The target is a HicB-like antitoxin domain-containing protein from Desulfobacteria: MQRNADDYAALPYRVEITAIAQEEGGGYLARLPQFGRLGILGDGETPEEALRELEAAKRERFAEYLAEERAIPEPET

The starting binder is a nanobody: QVQLVESGGGLVQAGGSLRLSCAASGYLSLIYAMGWYRQAPGKERELVAGIYLDDGVTYYADSVKGRFTISRDNAKNTVYLQMNSLKPEDTAVYYCAAKRVGLRGYDYWGQGTQVTVSS

Folding the sequences together gives this model.
């Protein structure tokens, strides 16, 4: 009955993708803004790579939330 | 540039406790996680514990769960590793590490602090 990390990763959390300044390494940062400025994120040389890294990070991070018995908020509407 | 300075290592008897500190300085705005790794002679460096800076979520290696606690002091940009119930197998050099956006696969590392647990 309880959601596991994969279940949470499938929920429609809003995603933001932004360019990383060249002086800060360049590339793209994908994040879930509901989880803070640098809470759950992925980065890559392209937006597509950043999104793939974000998807992996979501599963890892939600598993860590669950292991710590920390509540995972529902996606905001 | 990010610099990490560890302290608090030393010699302790089995069953004892130590508290490690790692002070971070430099350009910290893109640092999203900090943690501790350790390396015993002849072995590979291994994760001990980590903490995500925005939400405070922690994670631990199975070998230290229940004995070690990572925490942070936001005002000082410092993380701590409280090590209780120490065992001889915890003997290692302990390294502080920080993860940064944009350095895929790379972390910043301190120079390490020795922890020796005698039987």
């Amino acid at each position: 009955m309880q959601r596991n990390a994969d279940d949470y990763a499938a929920l429609p959390y809003r995603v933001e993708i932004t360019a990383i300044a060249q002086e800060e390494g360049g590339g793209y940062l994908a994040r879930l803004p509901q989880f803070g400025r640098l809470g759950i994120l992925g980065d890559g040389e392209t937006p597509e790579e950043a999104l793939r890294e974000l998807e992996a990070a979501k599963r890892e991070r939600f598993a860590e939330y669950l292991a710590e018995e920390r509540a995972i908020p529902e996606p905001e509407t | 540039q990010v610099q990490l300075v560890e302290s608090g290592g030393g010699l302790v008897q089995a069953g004892g406790s130590l508290r490690l500190s790692c002070a971070a300085s430099g350009y910290l705005s893109l640092i999203y996680a900090m943690g501790w790794y350790r390396q015993a002679p002849g072995k590979e460096r291994e994760l001990v514990a980590g903490i995500y800076l925005d939400d405070g979520v922690t994670y631990y290696a199975d070998s230290v769960k229940g004995r070690f606690t990572i925490s942070r002091d936001n005002a000082k940009n410092t993380v701590y590793l409280q090590m209780n119930s120490l065992k001889p197998e915890d003997t290692a050099v302990y390294y502080c590490a920080a993860k940064r956006v944009g350095l895929r696969g790379y972390d910043y590392w301190g120079q390490g602090t020795q922890v020796t647990v005698s039987s």

The site combines a hydrophobic patch (target I20, L29, L38 and L41), acidic residues such as E24 and D43, a loop bearing R37, and a helix presenting R61, E64, Y65 and E68, with R70 just beyond. All structures and outcomes here are computed, not measured, so real binding may differ. Numbering is sequential along each chain, not by an antibody scheme. Mutated residues always belong to the binder, and their contact partners to the target.

Q: What does Y32->D + A33->R do? In CDR1, Y32 rests against target L38 and L41, while A33 has no stable contact.

A: The variant ranks lower. D32 only grazes R37 and L38, the binder shifts, and its Y52 loses contacts with R61 and E64. A charge probably suits the leucine patch poorly, though R33 may share the blame.

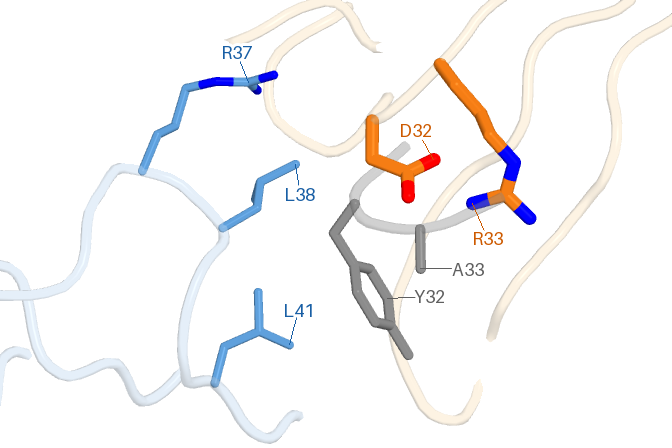
Y32->D + A33->R, with old side chains in gray, new ones in orange, and target R37, L38 and L41 in blue. These views use one predicted model apiece and draw its polar contacts as dashes; the description keeps to bonds found in a majority of the models.

Q: How does I31->V + Y32->G + T58->Y + R104->H fare? I31 brushes L38, Y32 covers the leucines, T58 hydrogen-bonds to E68, and R104 skims D43, G44 and E49.

A: It comes out far behind in the prediction, with no reliable placement on the target. Losing the Y32 ring is one plausible cause.

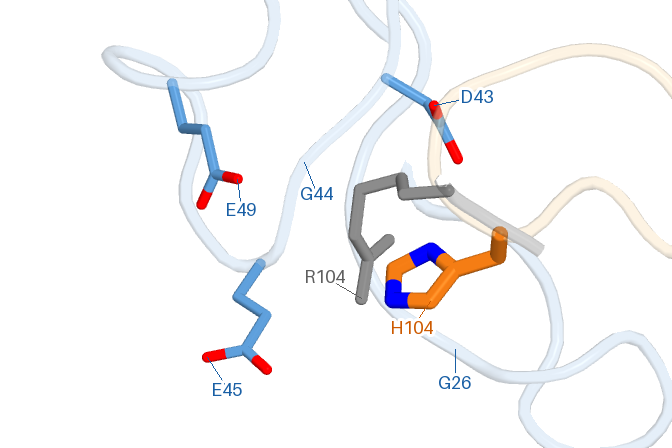
R104->H with target G26, D43, G44, E45 and E49.

Q: What about V57->R? This CDR2 valine sits against target Y65 and R70.

A: It is predicted to impair binding severely, and the pose becomes uncertain. A long, positive side chain probably fits badly near target R61 and R70.

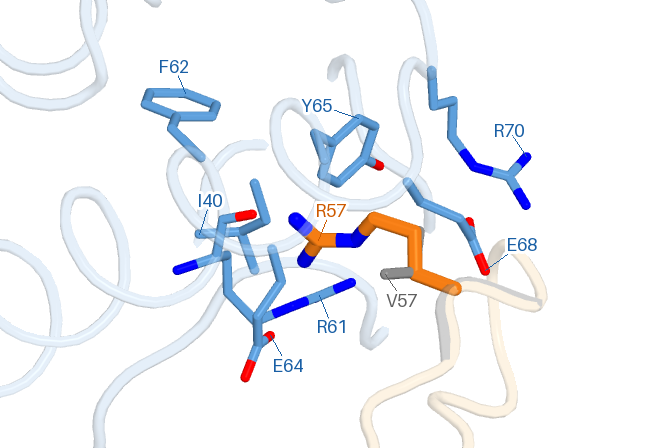
V57->R, overlaid on the earlier pose, with target R61, Y65 and R70.

Q: And D54->K + T58->Y? D54 hydrogen-bonds to the backbone of R37 and L38, and T58 to E68.

A: The pair ranks far worse and has no dependable pose. Lysine cannot accept hydrogen bonds as aspartate does, which may matter, but its effect is mixed with the tyrosine's.

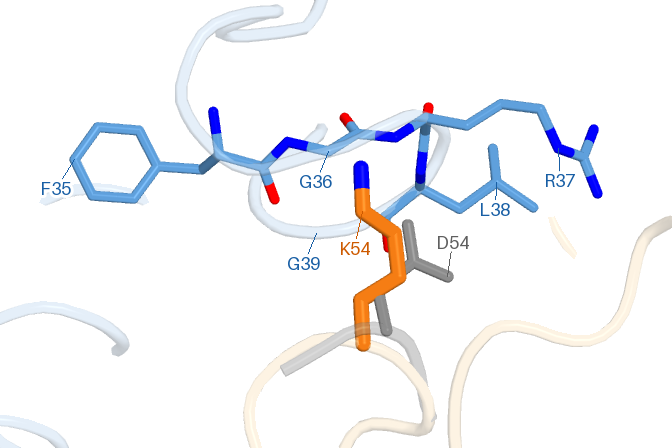
D54->K, overlaid on the earlier pose, beside target F35 through G39.

Q: What happens with T58->R? The threonine holds E68 through both backbone and side-chain hydrogen bonds.

A: This is predicted to improve binding, and it replaces the start as the working design. R58 keeps the backbone bond, lies along E68 and forms a salt bridge with it, the likely source of the gain. Binder R100 also picks up a salt bridge to E24.

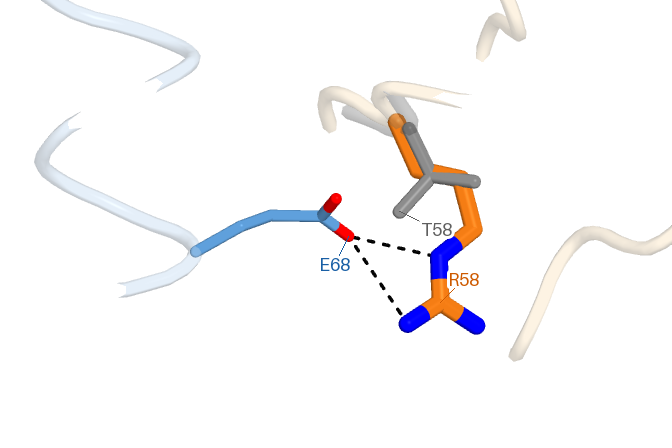
T58->R beside target E68.

Q: Where does D54->Y + V57->D + R58->A + G102->W land? D54 holds the R37 loop, V57 meets E64, Y65 and R70, R58 pairs with E68, and the G102 backbone bonds to D43.

A: Far below the working design. The binder cannot be placed with confidence, perhaps because so many attachment points change together.

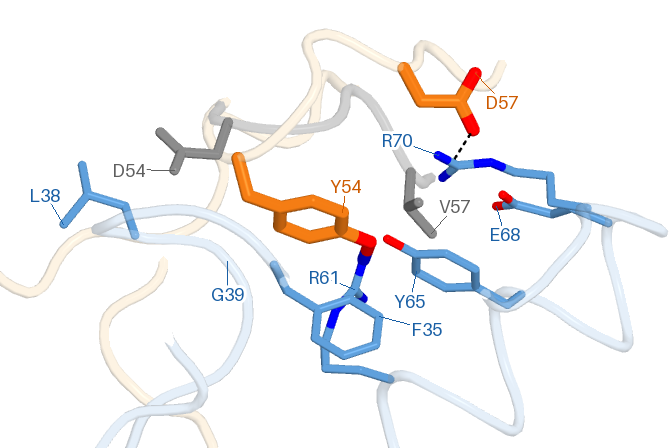
D54->Y + V57->D with target L38, R61, Y65 and R70.

Q: What comes of Y32->L + Y52->F? Y32 covers L38 and L41, while Y52 leans on R61 and E64 and hydrogen-bonds to the latter.

A: The variant ranks much lower, with an unsettled pose. Both side chains remain hydrophobic, so the ring at 32 or either hydroxyl may be what is missed.

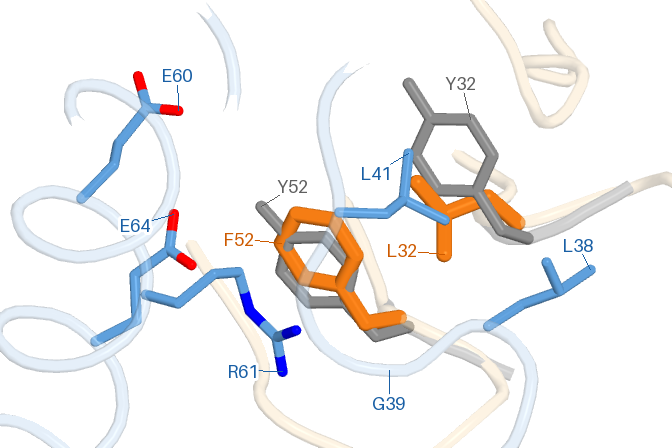
Y32->L + Y52->F, overlaid on the earlier pose, with target L38, L41, R61 and E64.

Q: How about Y32->D + D54->E + R58->T + L103->R? The first three contact the leucine patch, the R37 loop and E68, and L103 lies over G26, G27, G44 and E45.

A: It falls far behind, without a trustworthy pose. Putting a charge at 32 and giving up the E68 salt bridge are both suspects.

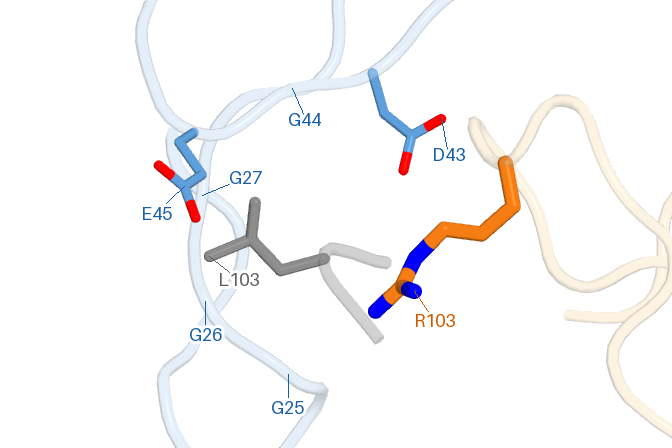
L103->R, overlaid on the earlier pose, with target G26, G27, G44 and E45.

Q: What does D55->E + V101->T do? D55 makes a salt bridge to R61 and hydrogen bonds to Y65 and R70, and V101 nestles against target L29 and L41.

A: Predicted binding is greatly impaired, and no clear pose emerges. The longer acid may overshoot its partners, or threonine's hydroxyl may sit poorly among leucines.

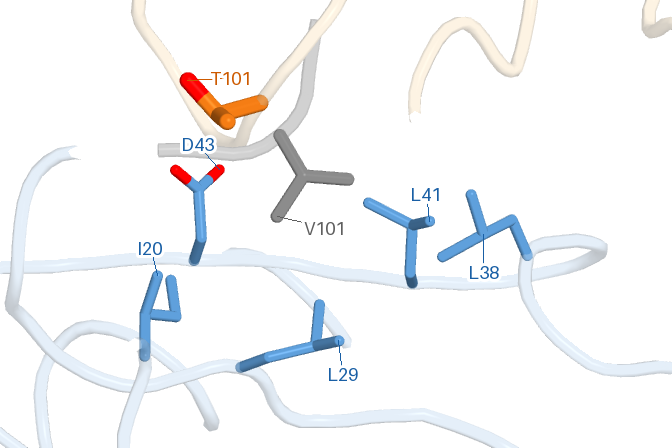
V101->T, overlaid on the earlier pose, with target I20, L29 and L41.

Q: And R100->W? This CDR3 arginine forms a salt bridge with E24 and hydrogen-bonds to its backbone.

A: It ranks far lower. Tryptophan hardly reaches E24, and binder Y27 no longer rests on that residue. The glutamate seems to need a positive partner more than a broad ring.

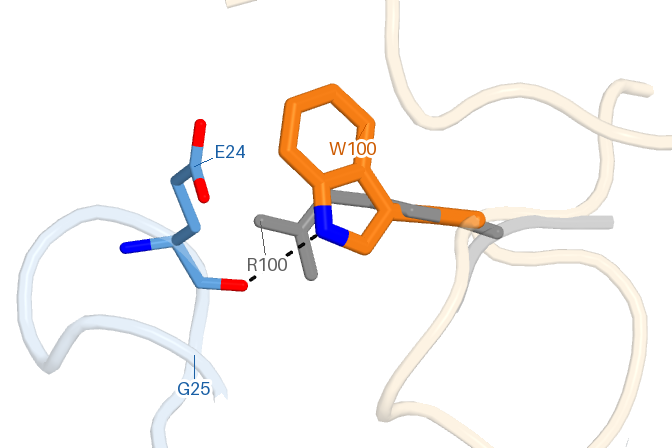
R100->W beside target E24 and G25.

Q: What happens with V57->A? The valine is tucked against E64, Y65 and R70.

A: The variant comes out far behind in the prediction. Alanine makes only glancing contacts, and binder Y52 loses its hold on E64. Together with the arginine result, this suggests a space suited to a medium-sized nonpolar group.

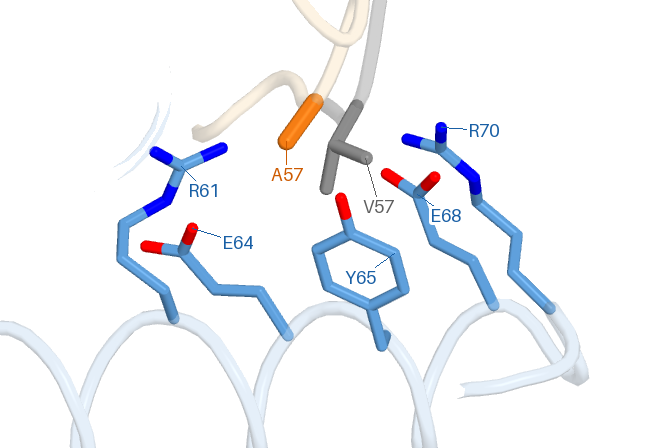
V57->A with target R61, E64, Y65, E68 and R70.

Q: How does A33->D + D54->E fare? A33 has no lasting contact, while D54 touches L38 and bonds to the backbone of R37 and L38.

A: It ranks far higher and becomes the working design. E54 gives up those hydrogen bonds and lies along G36, L38 and G39, while D33 finds no regular partner. The longer acid may fit the loop better, but the contacts do not explain so large a gain, and neither mutation is tested alone.

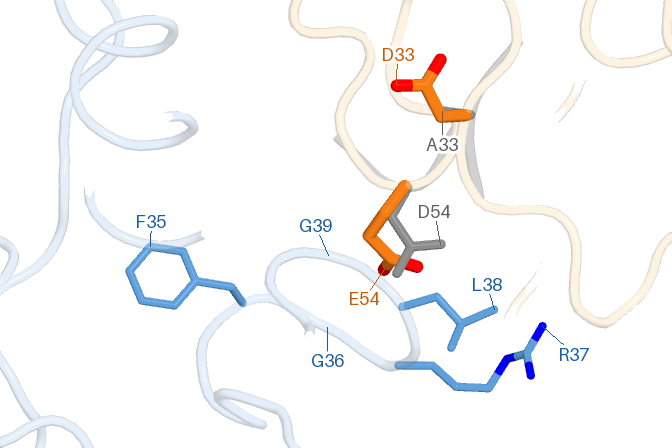
A33->D + D54->E with target F35 through G39.

Q: What about L103->G + Y106->K? L103 now touches G25, and Y106 has no consistent contact.

A: The ranking is essentially unchanged, so the working design stays. G103 just brushes D43 and K106 remains unengaged, suggesting that neither original side chain contributes much.

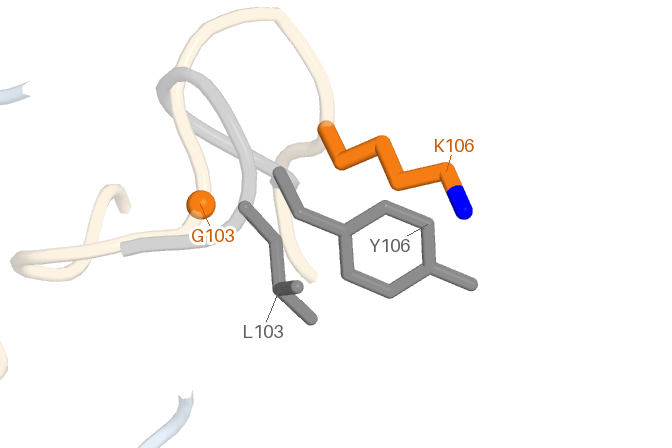
L103->G + Y106->K, with the old binder overlaid on the new pose and no target residue near enough to draw.

Q: What does the reversal R58->T do? R58 still lies along E68 and forms a salt bridge with it.

A: It ranks worse. Threonine hydrogen-bonds to E68 but cannot pair charges with it, which supports the salt bridge as arginine's advantage.

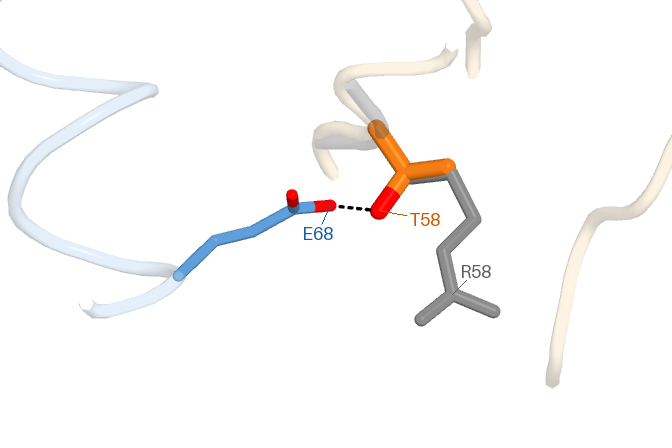
R58->T beside target E68.

Q: Where does Y27->F + D55->A land? Y27 now only skims E24, whereas D55 engages R61, Y65 and R70.

A: Far behind in the prediction. F27 has no stable contact, A55 keeps only the backbone bond to R70, and binder Y52 moves its hydrogen bond from E64 to R61. The missing aspartate is the likelier cause.

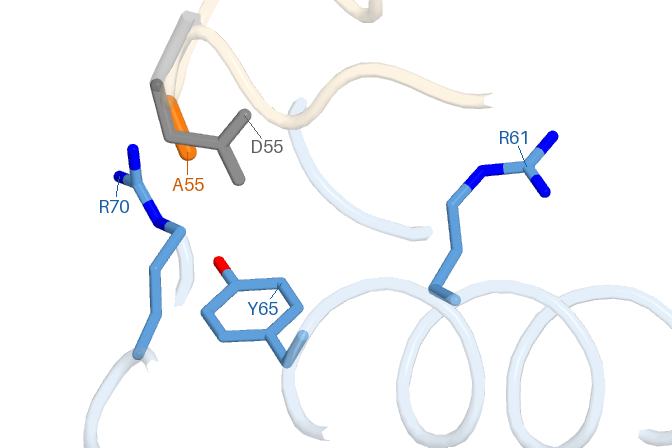
D55->A with target R61, Y65 and R70.

Q: And D55->F alone? The aspartate's side chain pairs with R61 and hydrogen-bonds to Y65.

A: It is predicted to impair binding sharply. The ring settles against F35 and G36 and the backbone bond to R70 survives, but this apparently cannot replace the lost polar contacts.

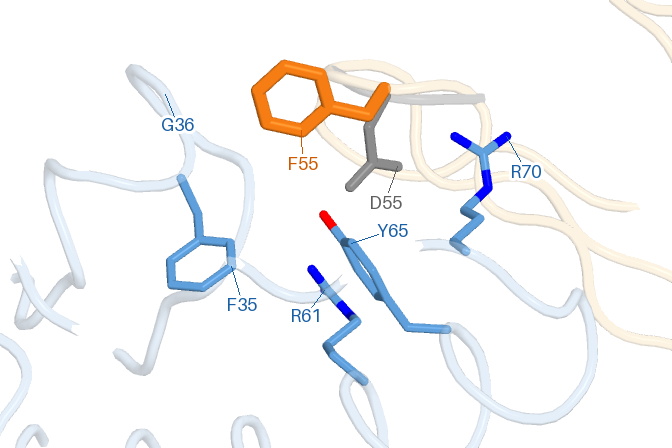
D55->F with target F35, G36, R61, Y65 and R70.

Q: What comes of Y59->Q + R100->Y? Y59 rests on E64, and R100 grips E24.

A: The variant ranks much worse. Both new side chains scarcely meet those partners, and binder Y52 loses its hydrogen bond to E64. As with tryptophan, losing the charge at 100 probably hurts, though Q59 may contribute.

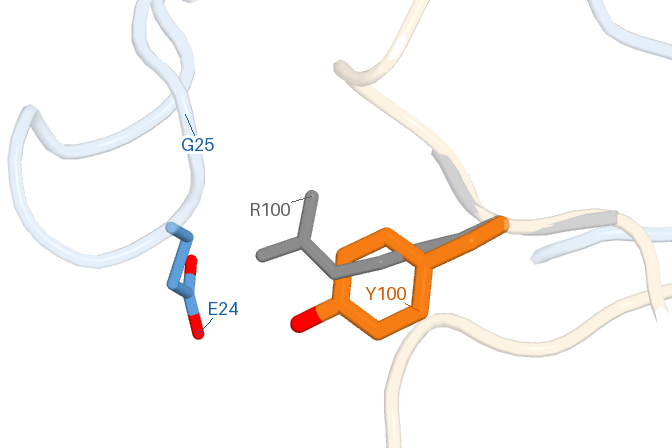
R100->Y beside target E24 and G25.

Q: How about L30->F + G105->R? L30 lies against E24, and G105 has no regular partner.

A: It comes out about level and is not carried forward. F30 keeps the E24 contact, R105 forms a salt bridge with D43, and binder L103 gains backbone bonds to G25 and G26. Why these additions bring no benefit is unclear.

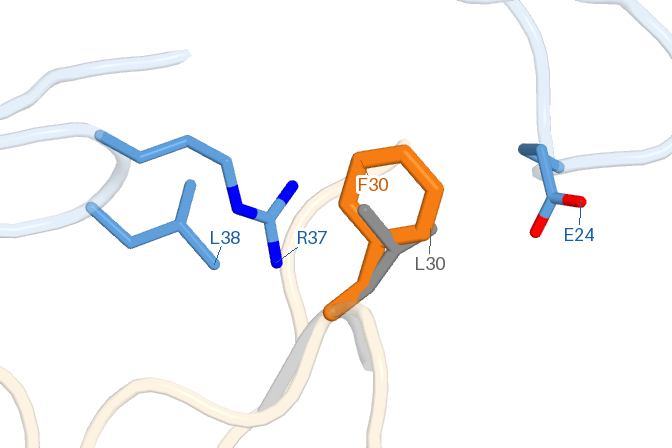
L30->F with target E24, R37 and L38.

Q: What does S29->D + I31->V + Y106->K + D107->A do? The S29 backbone bonds to R37, I31 grazes L38, and the other two make no stable contact.

A: The variant ranks higher and becomes the working design. D29 adds a salt bridge to R37 while keeping the backbone bond, and binder R104 gains a hydrogen bond to the G26 backbone. V31 still grazes L38, and K106 and A107 stay unengaged. The new charge pair is a plausible reason, though no variant isolates it.

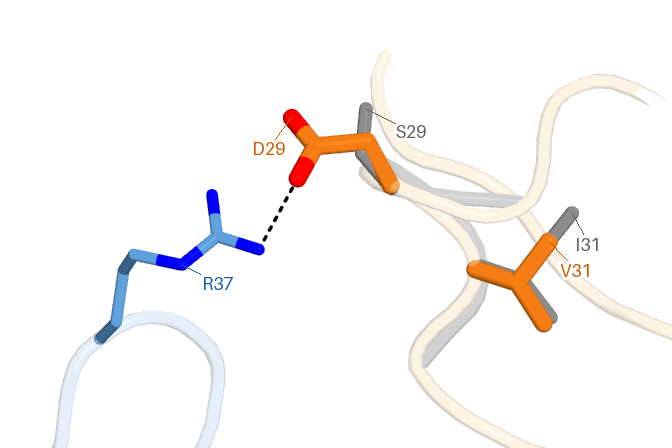
S29->D + I31->V beside target R37.

This is the best design overall, ranking far above the start with a confidently predicted interface. It carries S29->D + I31->V + A33->D + D54->E + T58->R + Y106->K + D107->A.

Its sequence is: QVQLVESGGGLVQAGGSLRLSCAASGYLDLVYDMGWYRQAPGKERELVAGIYLEDGVRYYADSVKGRFTISRDNAKNTVYLQMNSLKPEDTAVYYCAAKRVGLRGKAYWGQGTQVTVSS

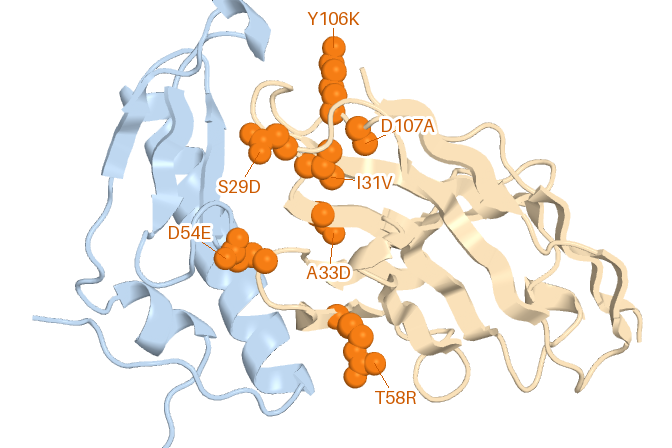
The final complex, with the target in pale blue, the binder in pale orange, and side chains that differ from the start as orange spheres.

The predictions favor a binder that matches this target's charges locally. The clearest cases are aspartate at 55 for target R61 and Y65, arginine at 58 for E68, and arginine at 100 for E24, along with a nonpolar valine at 57 against Y65 and R70. On the weaker evidence of combined mutations, they also favor binder D29 and E54 along the R37 loop, D33 in company with E54, Y32 and V101 over the hydrophobic patch, and Y52 hydrogen-bonded to target E64.

They disfavor aromatic replacements at binder positions 55 and 100, shrinking or charging 57, and probably removing the ring at 32. Positions 30, 103, 105 and 106 look more tolerant, but extra contacts there need not improve predicted binding.